User: A phenylalanine in a target loop, beside a hydrophobic stretch of helix, marks this site on Fe-S-cluster-containing hydrogenase component 2 from an unclassified Halanaerobium.

The target sequence, possibly a single domain, is MKKIVIEPEKCTGCRDCELVCSMTKEGEFNPMRALIKAVYFPEEMVTVPLTCLQCEDPLCMDVCPASAIGRNEAGAVVINEDRCIGCHMCVSVCPVGAIKDVPGRGVVTKCDLCKGEPACVDICSAGALSYEETDEFDTARSRSAAEEIRKVLKGGQL

The starting 65-residue minibinder is GPHDRHIRVLNKMVEKNQKSAKRILIKFAKKYGMEDLVKNIEDMNKEELKELAKELFIEWLERHQ

Folding the sequences together gives this model.
């Protein structure tokens, strides 16, 4: 299946991905509602666009007591908000903090790859985000970005 | 201007995928009660969509200022 591939070294920090994500998902420009975050690392002076990695063995799906997290027709891991009970177990286990609470609704949400047409990839002029069939090299690159973020955020979320 | 980034993102969105842009602009218009501005959106070409996106955003700003 195709996944979002992250090449942090190409990111310019423009944050357009956050704007287009929130407009696509929520119908408003609101970076707090975006499911992709451009994370700035001051010591490295770099910005990394990070979102759900569409894990091969998704911990979020495994821990969901309501079976609200499954795969769609394209194989993307998605949350069925009608089945979600708001327990936040998936939020706790996500290695990159990509699952967000939906304020006032008692459910959570996550990136669904825009049903196979990721707007964040489309908007990224720098090419830091691409939508490709992944191989071992591309997976390692995306994991490296996620690992750096976990070191900075230690015990937090995006 | 202070909203140049928003206009740039809207323009890029239209350039990249007109079908998706139409769907997203309809969602935006419905959310903020501007449905009358998108009545003819399905017949619009790329340049008309960019103008519509700008018009919707400016109308939204005027209503929420």

How are its variants judged?

Reply: Every structure and every shift in binding comes from computation, with nothing measured. Each design is compared with the parent, the best design so far, and replacements are always in the binder.

User: K19, in helix 2, has no steady target contact. Is the K19R design predicted to bind more strongly?

Reply: No, about as well, so the parent stays. Arginine forms a salt bridge with target E117, but exposed ion pairs often gain little over contact with water.

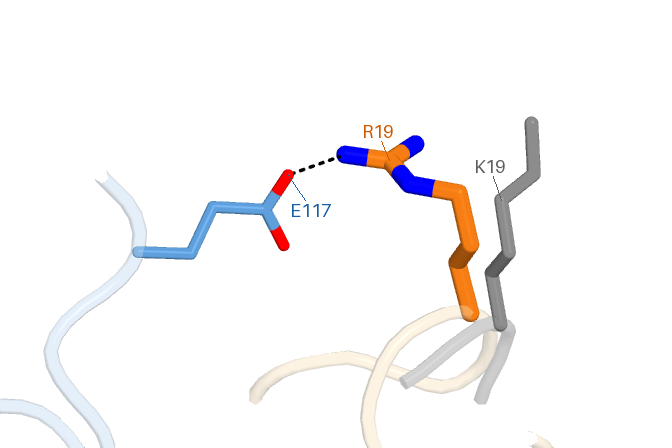
K19R near target E117, with the old side chain gray, the new one orange and target residues blue. Here and below, any dashes link polar atoms that lie close in one sampled model; the text follows the consensus of the predictions, so the two can differ.

User: K31, in helix 2, hydrogen-bonds to the backbone of target E26 and pairs with E28. How does K31R alter the interaction?

Reply: The modelled interaction is essentially unaltered, and lysine stays. Arginine keeps the backbone bond and moves the salt bridge to E26. Contacts come and go elsewhere, perhaps cancelling out.

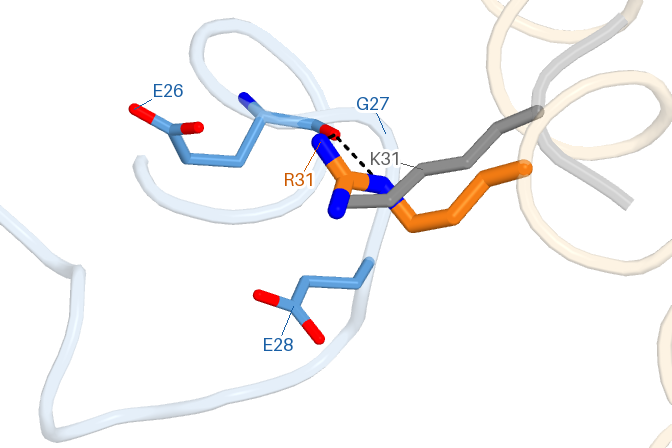
K31R with target E26, G27 and E28.

User: R5, in helix 1, bonds to the backbone of target C14 and R15, pairs with D16 and lies against R15 and L19. In helix 2, I24 touches target M23 and T24, and F28 touches M23. What happens to affinity with R5H, I24P and F28L together?

Reply: Predicted affinity falls, and all three are dropped. The binder has no reliable placement. Histidine lacks arginine's reach and proline disrupts helices, but no single replacement can be blamed.

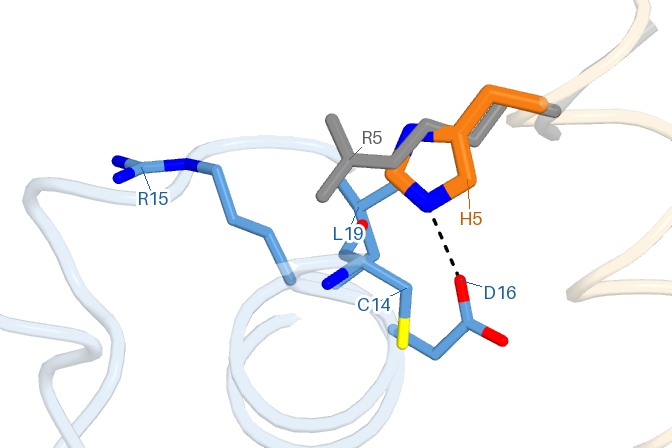
R5H with target C14, R15, D16 and L19.

User: L61, in helix 4, makes no lasting target contact. Is L61V a stronger binder?

Reply: Yes, it is predicted to be stronger and becomes the parent. Valine also stays clear of the target, and binder S20 and K27 lose hydrogen bonds, so the contacts don't explain the gain.

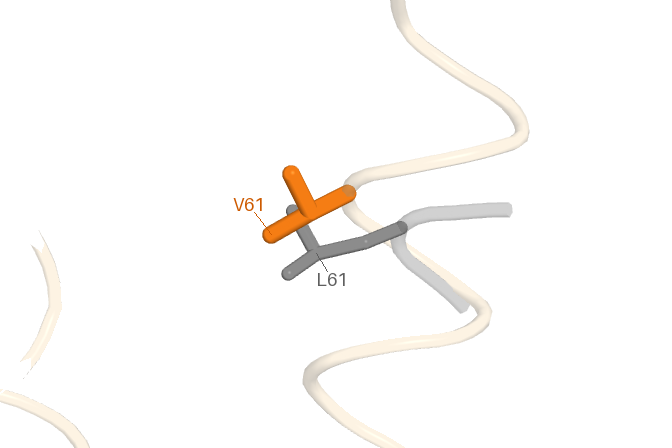
L61V, with no target residue close enough to draw.

User: K16, in helix 1, rests against target D122. What does K16E do to the interaction?

Reply: The computed interaction is greatly diminished, with no trustworthy pose, so lysine stays. Glutamate would put a negative charge beside the aspartate, probably repelling it.

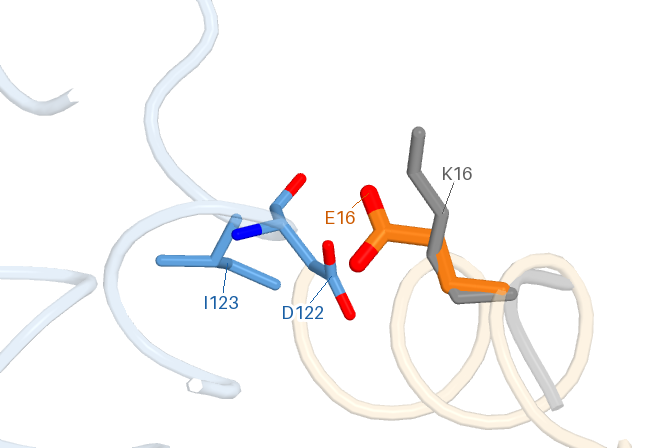
K16E laid onto the parent's pose, with target D122 and I123.

User: F28 now touches target M23 and G27. How does affinity respond to F28M?

Reply: Predicted affinity rises sharply, making this the parent. Methionine meets target G27 and F29, while binder V9 and L10 gain target M23 and M13 gains A119, though Y32 loses E28. A flexible, nonpolar chain may let helix 1 settle more snugly than the rigid ring does.

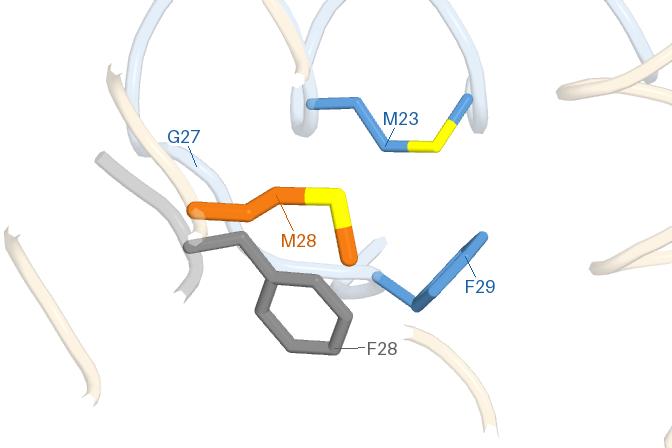
F28M with target M23, G27 and F29.

User: L10, in helix 1, sits against target M23 and F29. Does L10Q bind more strongly?

Reply: No, it is predicted to be far weaker and is discarded. No convincing complex emerges, likely because an amide would give up water there without finding polar partners.

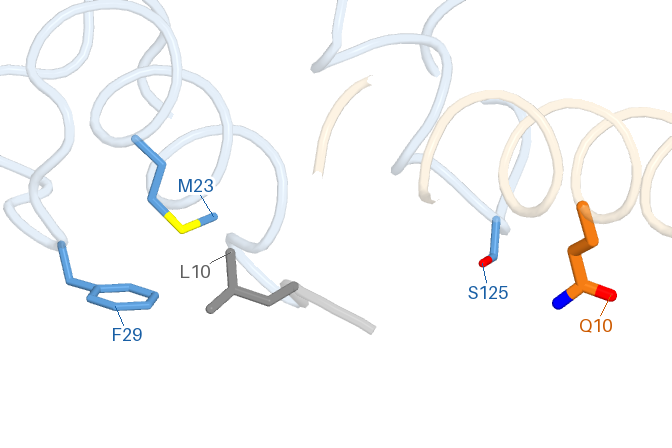
L10Q laid onto the parent's pose, with target M23, F29 and S125.

User: M13, in helix 1, contacts target V20, A119, D122 and I123. How does M13Q change the interaction?

Reply: The modelled interaction is much diminished and the pose uncertain, so methionine stays. Glutamine is similar in size, which suggests that its polarity is what clashes with this largely hydrophobic patch.

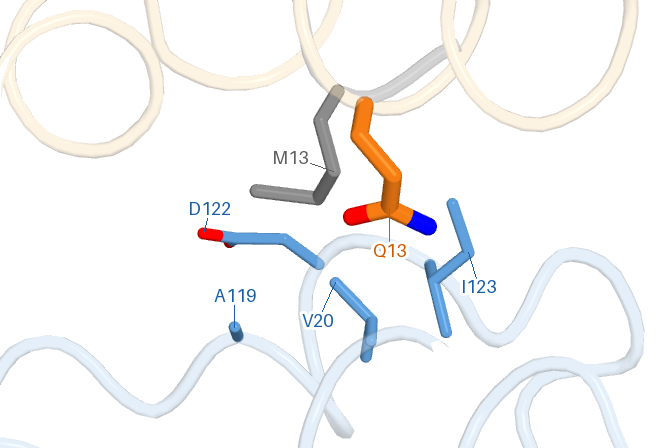
M13Q laid onto the parent's pose, with target V20, A119, D122 and I123.

User: K27, in helix 2, runs along target T24, K25, E26 and G27. What happens to affinity with K27Y?

Reply: Predicted affinity falls steeply, without a dependable pose, and lysine is kept. A bulky ring may follow this surface poorly, and it removes a positive charge near E26.

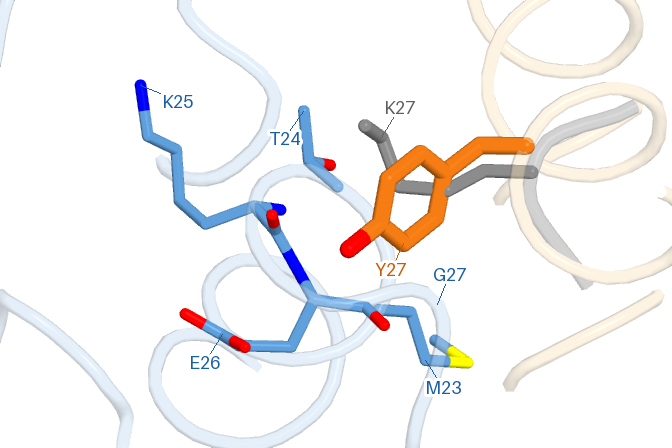
K27Y laid onto the parent's pose, with target M23 through G27.

User: M28 lies against target G27 and F29. Is M28R a stronger binder?

Reply: No, it is expected to be far weaker, so the parent stands. Its placement is unresolved. Arginine is flexible too, but burying its charge in this nonpolar spot is probably costly.

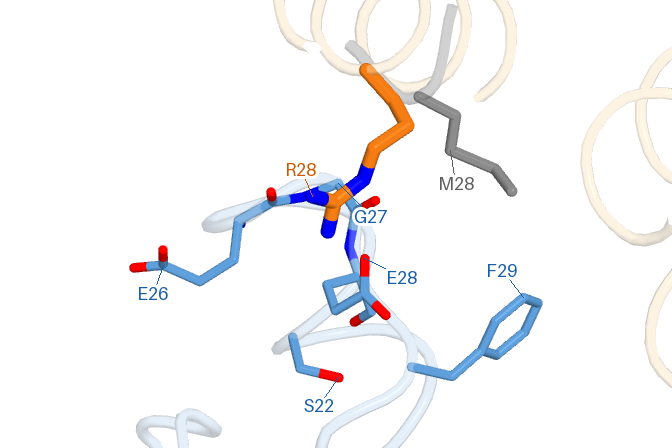
M28R laid onto the parent's pose, with target G27, E28 and F29.

User: R5 still grips the backbone of target C14 and R15, pairs with D16 and touches L19. How does R5P alter the interaction?

Reply: The computed interaction is diminished, and arginine stays. Proline only grazes L19. It can offer neither those hydrogen bonds nor the salt bridge, which likely explains the loss.

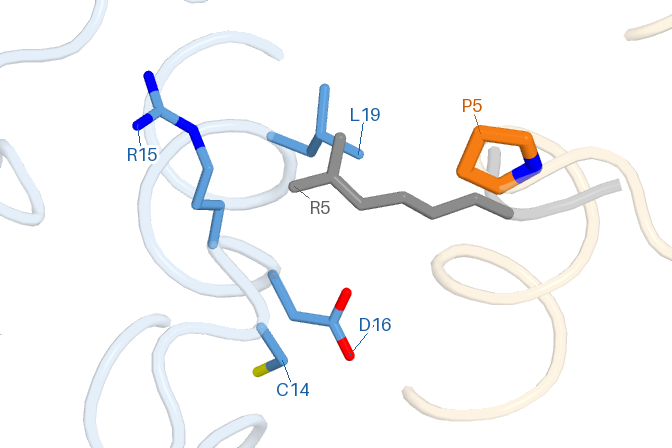
R5P with target C14, R15, D16 and L19.

User: K16 still leans on target D122. What does K16Y do to affinity?

Reply: Predicted affinity drops a long way, so it is not kept. Tyrosine lies on target I123 and S125, while binder V9 and M13 lose hydrophobic contacts. Like glutamate, it removes a positive charge that this position seems to need.

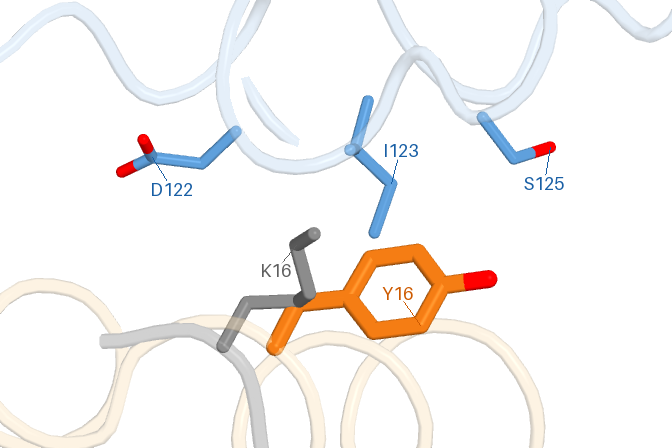
K16Y with target D122, I123 and S125.

User: K16 touches target D122, K19 now pairs with target E117, and Y32, in helix 2, brushes target G27 and E28. Do K16R, K19E and Y32A together give a stronger binder?

Reply: No, a far weaker one is predicted, and the parent stays. R16 forms a salt bridge with D122, but E19 and A32 hold no steady contact. Reversing the charge near E117 is a plausible cause, though it isn't isolated.

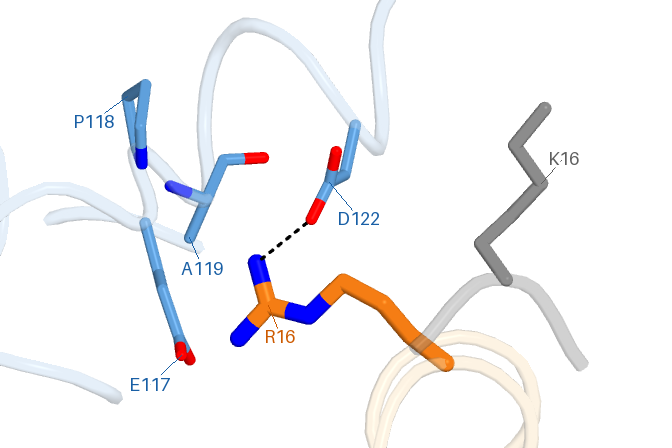
K16R with target E117, P118, A119 and D122.

User: How does K16R alone, again replacing the lysine against target D122, alter the interaction?

Reply: The modelled interaction is enhanced, giving a new parent. Arginine bonds to the backbone of D122 and rests on target I123 and S125, while binder N17 and S20 also engage D122. It keeps the charge and adds hydrogen-bond donors, which probably helps. The preceding loss therefore seems to involve K19E, Y32A or both.

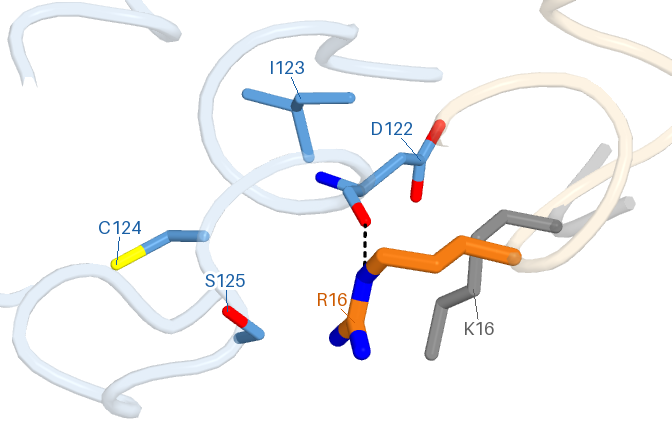
K16R with target D122, I123, C124 and S125.

User: I24 touches target M23 and T24, Y32 skims target G27, and F57, in helix 4, has no steady contact. What happens to affinity with I24L, Y32H and F57Y?

Reply: Predicted affinity rises, and all three enter the parent. L24 meets target V20 and M23, H32 bonds to the backbone of G27, and Y57 reaches F29. Better hydrophobic fit or the new bond could contribute, but the credit can't be divided.

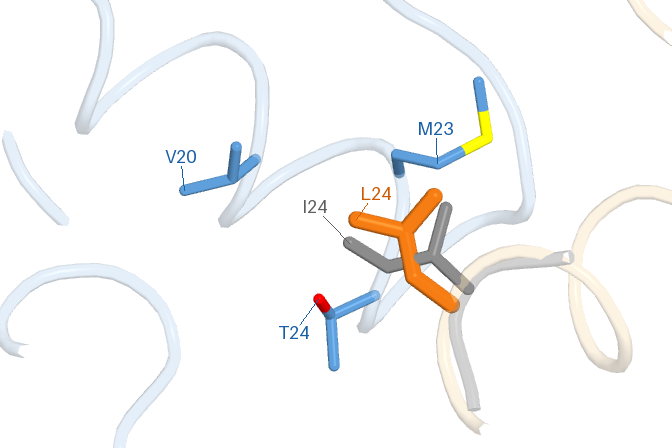
I24L with target V20, M23 and T24.

User: A21, in helix 2, has no lasting contact with the target. Is A21G a stronger binder?

Reply: No, it is predicted to bind about as well, so alanine stays. Glycine makes no steady contact either, and binder L24 and K27 add contacts to no evident benefit.

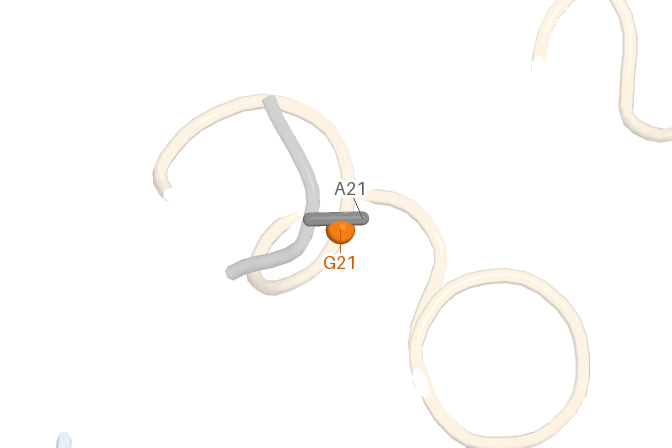
A21G, with no target residue near enough to draw.

User: K31 bonds to the backbone of target E26 and touches G27. How does K31R affect the interaction in this parent?

Reply: It leaves the computed interaction about the same and is not adopted. Arginine keeps both contacts and adds salt bridges to E26 and E28. Either positive side chain apparently serves.

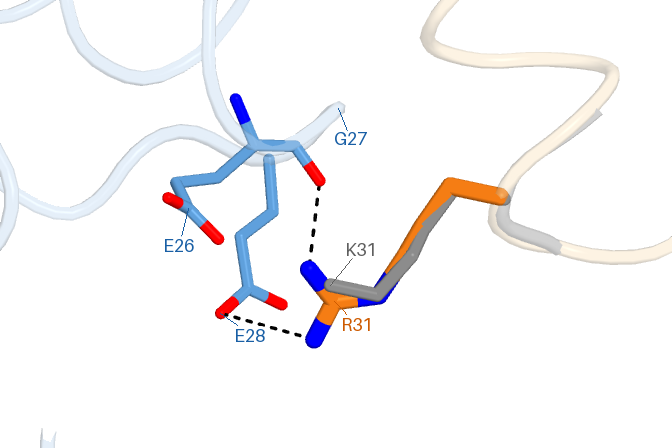
K31R beside target E26, G27 and E28.

User: Which design is best overall?

Reply: The one carrying K16R, I24L, F28M, Y32H, F57Y and L61V. It is predicted to bind far better than the start, with a confidently modelled interface.

Its sequence is GPHDRHIRVLNKMVERNQKSAKRLLIKMAKKHGMEDLVKNIEDMNKEELKELAKELYIEWVERHQ

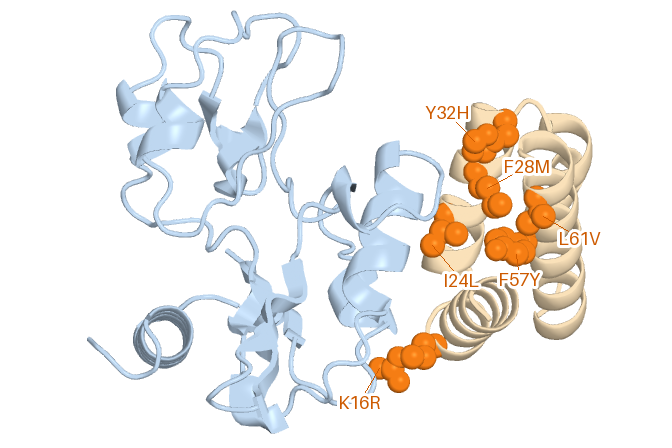
The final complex, with the target pale blue, the binder pale orange and side chains that differ from the start as orange spheres.

User: What does this target want from a binder?

Reply: The predictions favor a hydrophobic center, with binder V9, L10, M13, L24 and M28 covering target L19, V20, M23, F29, A119 and I123. Position 28 does better with methionine than with phenylalanine.

Around that center, they favor long, positive side chains: binder R5 and K12 at target D16, R16 at the backbone of D122 and C124, K19 and R23 at E117, and K27 and K31 at E26. Swapping lysine for arginine helps at 16, but its extra salt bridges bring no clear predicted gain at 19 or 31.

They disfavor glutamine at binder positions 10 and 13, arginine at 28, proline at 5, tyrosine at 27, and glutamate or tyrosine at 16.